Our target is a tetratricopeptide repeat protein from the cyanobacterial group Oscillatoriophycideae, or possibly one domain of that protein. The site is a mostly helical surface, where a patch of leucines lies among polar and charged side chains. Our binder is a nanobody.

Here is the target: MAACNNAETLAPNDLNIKDSRGLVRALTGDNKGAIEDFQAFIQGTNNREAEERRQSWINDLENNQNPFTSEELDKLKKESESN

And here is the starting nanobody: QVKLEESGGGLVQAGGSLRLSCAASGRTSSILSMGWFRQTPGKERELVAAITLSTGDAHYADSVKGRFTISRDNAKSTVYLQMNSLKPEDTAVYYCAALLGGRLGFYWGPGTQVTVSS

Structure prediction before any mutation:
């Protein structure tokens, strides 16, 4: 009878904070910091769709391209409203 | 869901100051960060400042560093943007935004106009 530790409350918040910070860093020109935060998110999540999306953002940032255009931000907003 | 309401916009002369407020209501416990975007007609939205609510860590666009300060009052679910040494280039609609946990949820307020006259 393993106590299923509810690390989800701590670990998901830590990953979500890195995800949020990665976005803010990208939007303020700190591409290197953004990449580090998105990589940390990828390492801690089990969601393949979420991993692939952050990897796509990382690829853009590595090529000095901004993945967070007004269009992408509007898409994120629509996803939040749908959920 | 989350609702955001901005206030504090208006008309100000160059060199002046304004303080924007954004109050969040609804499922505010899921908000990780809040911040301000601004937009002028025909241009992409620009993130001006953001703050992580749990830590108070703040980030700023280069164009506003040293002039703008973002702060939080977690008891009121409110963030503030103190805008000093305003320039005509700061003229824009300022939108409050909230980033939620999981899947990077975003919510926006309706925006408040800031106009800086020369």
């Amino acid at each position: 009878m393993a106590a299923c530790n509810n690390a989800e409350t701590l670990a998901p918040n830590d990953l979500n904070i890195k995800d949020s910070r990665g976005l803010v860093r990208a939007l303020t020109g700190d591409n290197k910091g953004a990449i580090e935060d998105f990589q940390a998110f990828i390492q801690g999540t089990n969601n393949r769709e979420a991993e692939e999306r952050r990897q796509s953002w990382i690829n853009d940032l590595e090529n000095n391209q901004n993945p967070f255009t007004s269009e992408e931000l509007d898409k994120l907003k629509k996803e939040s409203e749908s959920n | 869901q989350v609702k955001l309401e901005e206030s504090g916009g208006g008309l100000v002369q160059a060199g002046g100051s304004l303080r924007l407020s954004c109050a969040a209501s609804g499922r505010t416990s899921s908000i990780l960060s809040m911040g301000w975007f601004r937009q002028t007609p025909g241009k992409e939205r620009e993130l001006v400042a953001a703050i992580t609510l749990s830590t108070g860590d703040a980030h700023y666009a280069d164009s506003v560093k040293g002039r703008f300060t973002i702060s939080r009052d977690n008891a009121k679910s409110t963030v503030y943007l103190q805008m000093n040494s305003l320039k005509p280039e700061d003229t824009a609609v300022y939108y409050c935004a909230a980033l939620l946990g999981g899947r990077l949820g975003f919510y926006w307020g309706p925006g408040t106009q800031v106009t800086v006259s020369s």

All the structures and outcomes we discuss are predicted by a model, and none comes from an experiment. Residues are numbered sequentially along each chain, with no antibody scheme.

At the outset, the binder's CDR3 loop lays Leu99, Leu104 and Phe106 across the site, meeting target residues that include Ser20, Leu23, Trp57 and Leu73. The framework joins in, with Phe37 and Leu47 against the target's Leu27. Each variant is made from the running best and compared with it, beginning with this design.

## Variant 1: F106Q

The binder's Phe106 rests against the target's Leu23, Leu73 and Leu76, and its backbone hydrogen-bonds to Ser80. With glutamine here, predicted binding is reduced. The model cannot place the binder reliably, probably because a polar amide is a poor partner for a cluster of leucines.

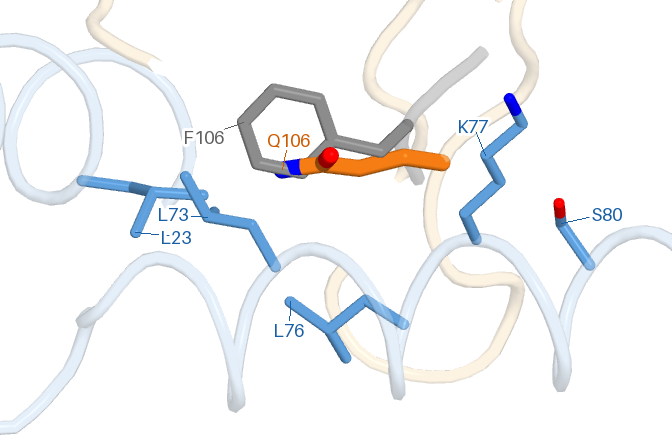
F106Q near target Leu23, Leu73 and Leu76, with the old side chain in gray, the new one in orange and target residues in blue. Each close-up shows one of several predicted models, with close polar atoms joined by dashes; the text goes by what most predictions agree on, which may be fewer bonds.

## Variant 2: G101I

Gly101, also in CDR3, only grazes the target's Asn16. Isoleucine comes out ahead in the prediction and joins the running best. It finds no stable contact itself, but its neighbors shift: Leu104 gains the target's Leu23 and Leu76, and Arg103 bonds to the backbone of target Ser80, while Phe106 and Tyr107 give up some contacts. The benefit may come from reshaping the loop.

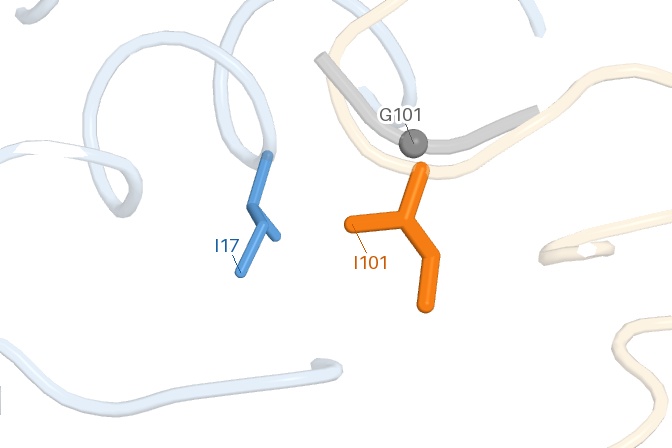
G101I near target Ile17, with the old binder laid onto the new pose.

## Variant 3: R103Q+G105P

In CDR3, Arg103 hydrogen-bonds to the target's backbone at Ser80 and Asn83, and Gly105 brushes its Leu76, Lys77 and Ser80. The pair comes out behind in the prediction, with no dependable pose. Proline may strain the loop, but we cannot separate the two mutations here.

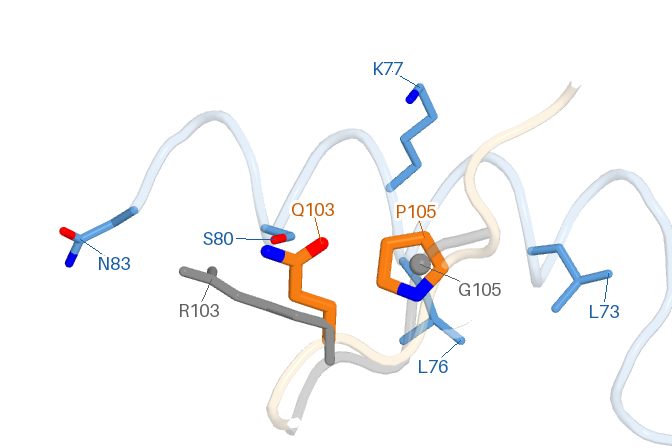
R103Q+G105P near target Leu76, Lys77, Ser80 and Asn83.

## Variant 4: S33T+F106G

Ser33 in CDR1 has no lasting contact, while Phe106 now lies against the target's Leu23, Leu27 and Leu73. Predicted binding is about unchanged, so the running best stays. Thr33 just reaches target Val24, and Gly106 just reaches target Ser80. The contacts do not explain why losing the ring is tolerated in this pair.

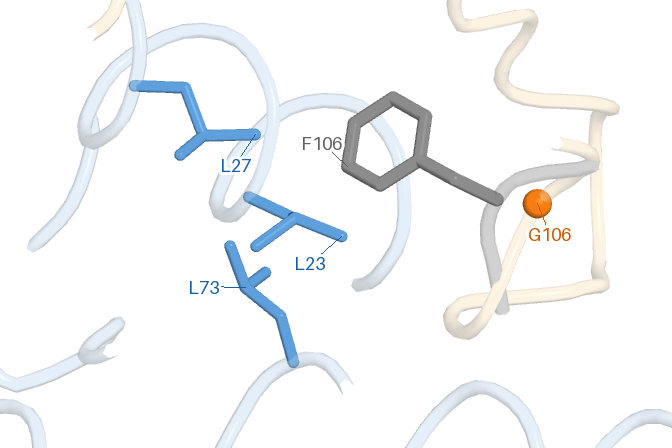
F106G with target Leu23, Leu27 and Leu73.

## Variant 5: G102A

Gly102 in CDR3 makes glancing contact with the target's Asn16. Adding a methyl group reduces predicted binding. Alanine touches Asn16 just as lightly, but among other shifts, Leu104 loses target Leu23 and Phe106 loses target Leu27. The loop may need glycine's backbone freedom here.

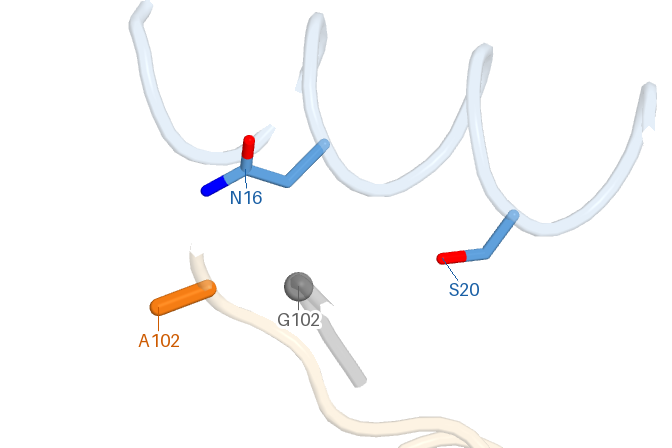
G102A beside target Asn16 and Ser20.

## Variant 6: L99K

Near the start of CDR3, Leu99 sits against the target's Ser20 and Leu23. Lysine comes out far behind in the prediction, and the model settles on no clear arrangement. The likely cost is burying a charge where a hydrophobic side chain fits.

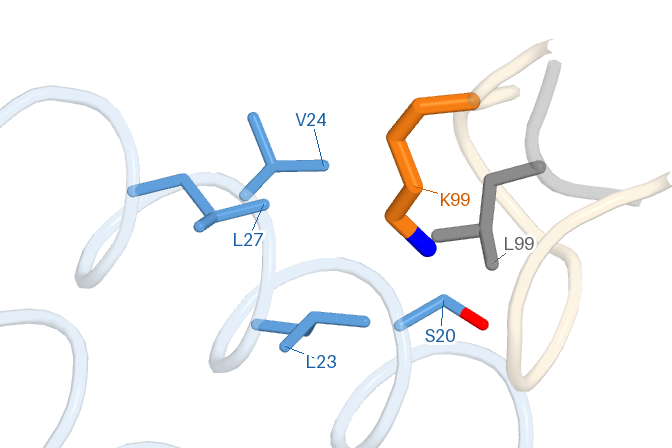
L99K facing target Ser20, Leu23, Val24 and Leu27.

## Variant 7: G105R

We return to the binder's Gly105, which skims the target's Leu76, Lys77 and Ser80. With arginine, predicted binding is reduced. The new side chain leans on target Ser80, and the binder's Arg103 loses its hydrogen bond there. A long, positive side chain may be unwelcome so near the target's Lys77.

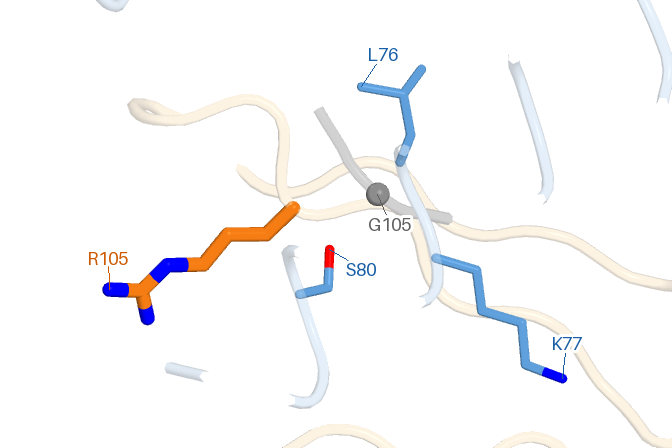
G105R beside target Leu76, Lys77 and Ser80.

## Variant 8: R103K

The binder's Arg103 lies against target Ser80 and bonds to the backbone there and at Asn83. Lysine leaves predicted binding essentially unchanged and is not carried forward. It keeps the Ser80 contact without the hydrogen bonds, which suggests those bonds are dispensable.

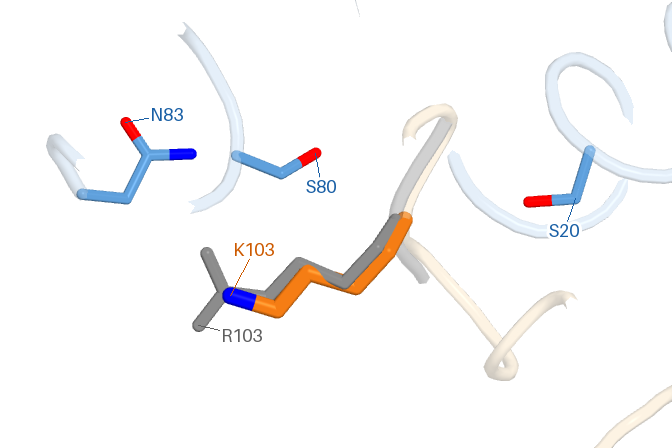
R103K with target Ser20, Ser80 and Asn83.

## Variant 9: L32V+G105N

Leu32 in CDR1 currently contacts the target's Ser20, while Gly105 lightly meets its Leu76, Lys77 and Ser80. The pair comes out level in the prediction, and the running best stands. Val32 hardly reaches Ser20, but Asn105 rests on Lys77 and hydrogen-bonds to Ser80, and Ile101 picks up target Asn13. Gains and losses may cancel, or neither may matter much.

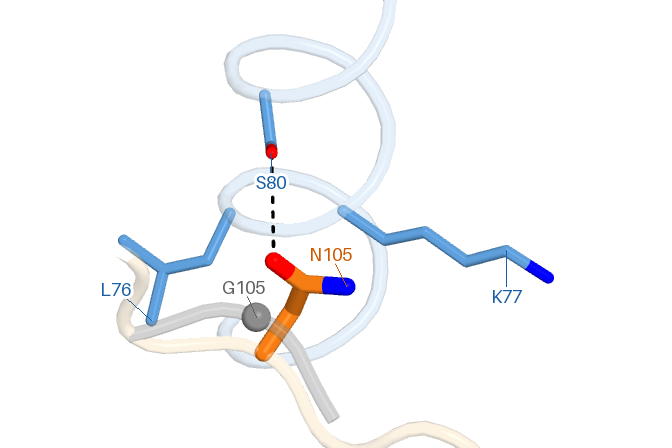
G105N beside target Leu76, Lys77 and Ser80.

## Variant 10: R103Y

Now an aromatic ring replaces the binder's Arg103, the partner of target Ser80 and Asn83. This variant comes out behind in the prediction. Tyrosine only grazes the target's Lys77, losing the Ser80 contact that lysine preserves. A flexible, polar side chain seems to suit this spot better than a rigid ring.

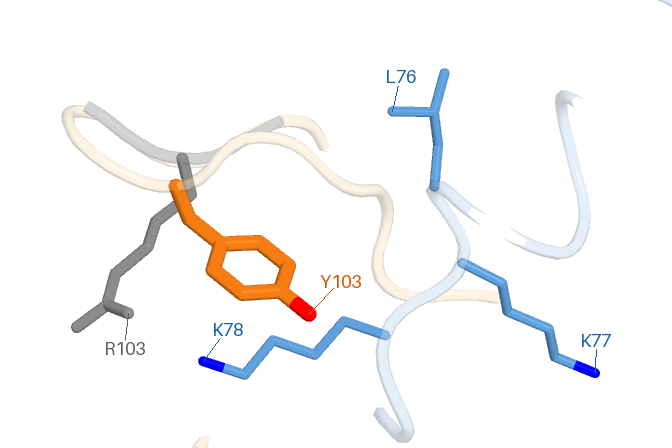
R103Y near target Leu76, Lys77 and Lys78, with the old binder laid onto the new pose.

## Variant 11: T52E

Over in CDR2, Thr52 has no consistent contact with the target. With glutamate, predicted binding is greatly improved, and T52E joins G101I in the running best. Glu52 lies against the target's Arg21. Longer reach and opposite charge are the likely reasons, although the modelled contact is not a defined salt bridge.

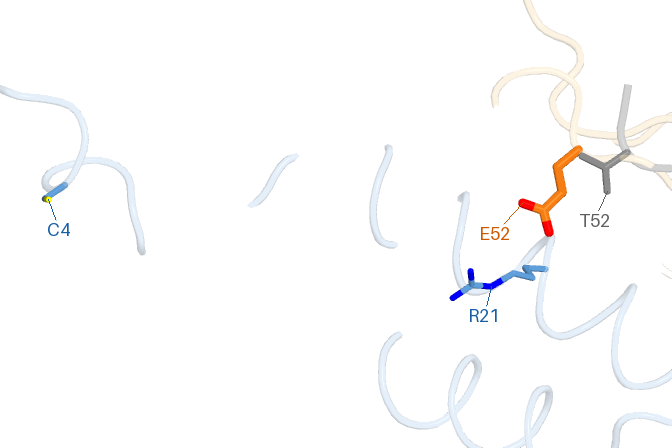
T52E with target Cys4 and Arg21.

## Variant 12: L32D+R103Q

In this running best, Leu32 touches the target's Ile17, and Arg103 rests on its Ser80 with a hydrogen bond to the backbone. The pair comes out ahead in the prediction, and both mutations are carried forward. Asp32 hydrogen-bonds to target Ser20, and Gln103 stays against Ser80. The binder's Leu104 gains Ser20 and its Gly105 backbone bonds to Ser80, while framework Arg45 and Trp108 lose contacts. A better polar fit around these serines is plausible, but neither mutation can claim the credit alone.

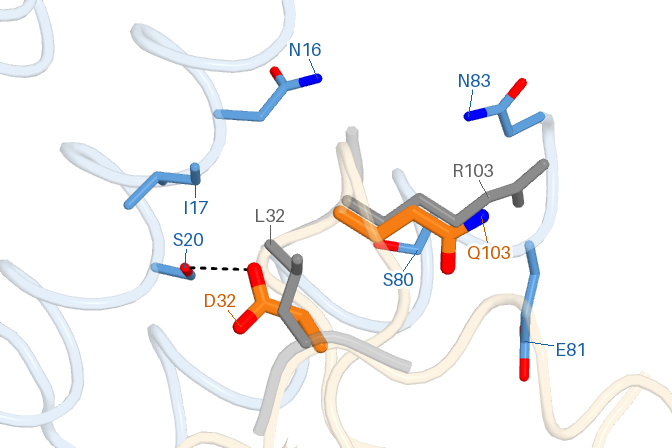
L32D+R103Q with target Ile17, Ser20, Ser80 and Asn83.

## Variant 13: I101R

The binder's Ile101 makes only faint contact with target Asn13 and Asn16. When it becomes arginine, predicted binding is reduced. Arg101 finds no steady partner, and Leu104 loses the target's Ser20. Again, this position appears to act through the rest of the loop.

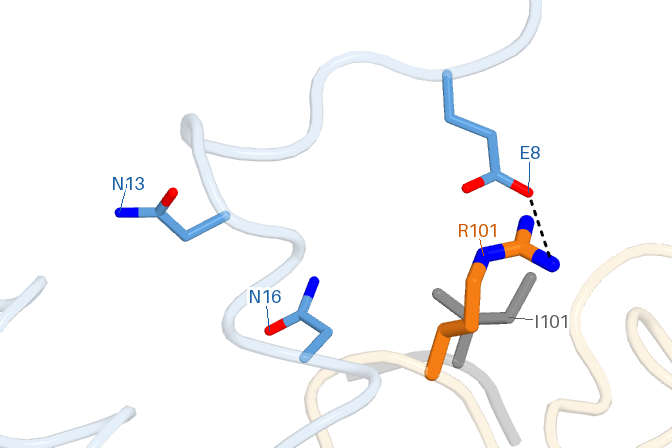
I101R near target Glu8, Asn13 and Asn16.

## Variant 14: Y107M

At the end of CDR3, Tyr107 lies along the target's Lys77. Methionine leaves predicted binding roughly unchanged and is not kept. It makes no lasting contact, but the binder's Trp108 now meets Lys77, which may make up the difference.

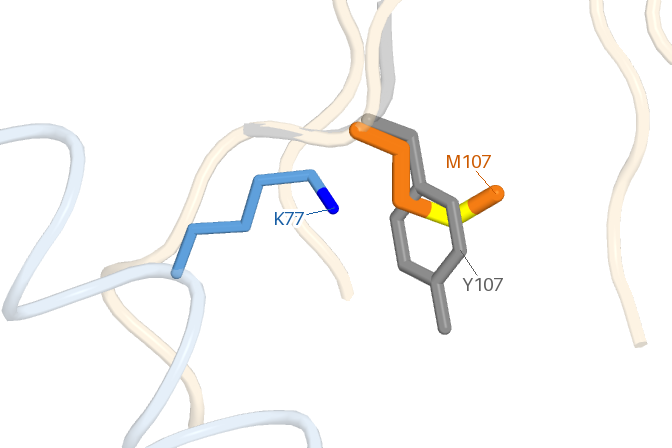
Y107M beside target Lys77.

## Variant 15: A50R+L104A

Ala50 in CDR2 sits against the target's Val24, and Leu104 in CDR3 nestles among its Asp19, Ser20, Leu23, Trp57 and Leu76. Predicted binding is sharply reduced, and no trustworthy pose emerges. Arginine may crowd Val24, alanine may leave a hollow, or both may happen.

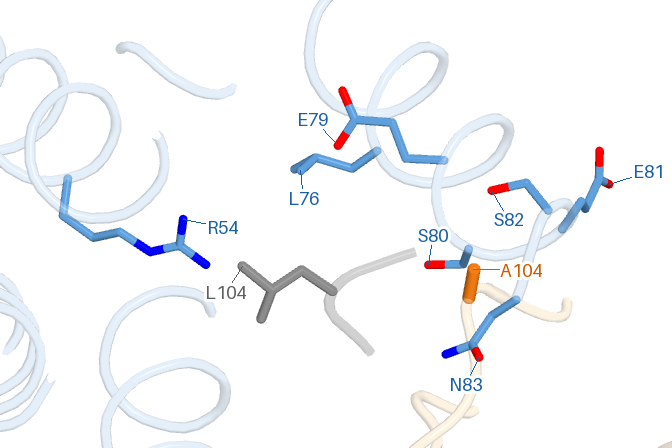
L104A near target Arg54, Leu76 and Ser80, with the variant laid onto the earlier design's pose.

## Variant 16: D32T

The binder's Asp32 hydrogen-bonds to target Ser20. Threonine comes out about even in the prediction, so aspartate stays. Thr32 only brushes Ser20, while His59 gains target Thr28 and Ile101 gains target Asn13. Neither the charge nor the hydrogen bond at position 32 looks essential.

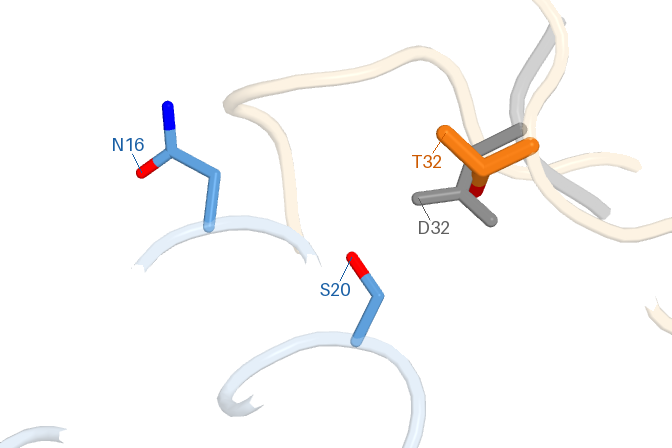
D32T beside target Asn16 and Ser20.

## What this target wants

The overall best is variant 12, which carries L32D+T52E+G101I+R103Q. It comes out far ahead of the start in the prediction, with a confidently modelled interface.

Here is its sequence: QVKLEESGGGLVQAGGSLRLSCAASGRTSSIDSMGWFRQTPGKERELVAAIELSTGDAHYADSVKGRFTISRDNAKSTVYLQMNSLKPEDTAVYYCAALLIGQLGFYWGPGTQVTVSS

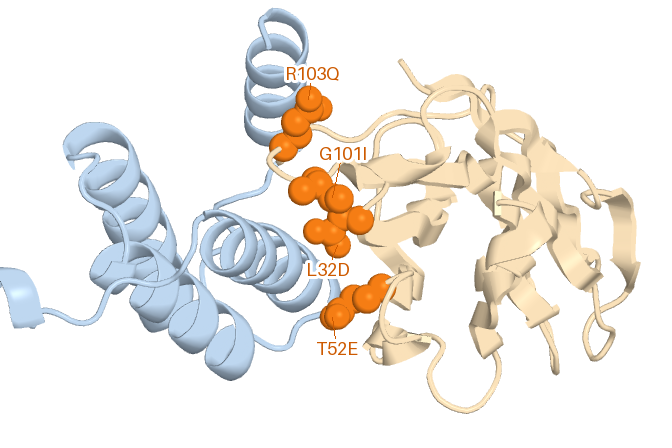
The whole final complex, with the target in pale blue, the binder in pale orange and the side chains that differ from the start as orange spheres.

The predictions favor a hydrophobic center. The binder's Leu99, Leu104 and Phe106 gather around the target's Leu23, while Phe37 covers target Leu73, and Leu47 and Ala50 cover target Val24. They argue against lysine at 99, glutamine at 106, and enlarging 50 to arginine while trimming 104 to alanine. The ring at 106 is not indispensable, though, at least alongside S33T.

Around that center, they favor polar partners. The clearest single gain is glutamate at binder position 52, facing the target's Arg21. Position 103 does well with a flexible, polar side chain against target Ser80, and less well with tyrosine. Positions 32 and 107 tolerate some variation.

Finally, the predictions appear to reward the shape of CDR3, even where its residues hardly touch the target. They favor isoleucine at 101 over glycine or arginine, glycine at 102 over alanine, and glycine or perhaps asparagine at 105, where arginine is best avoided and proline is suspect.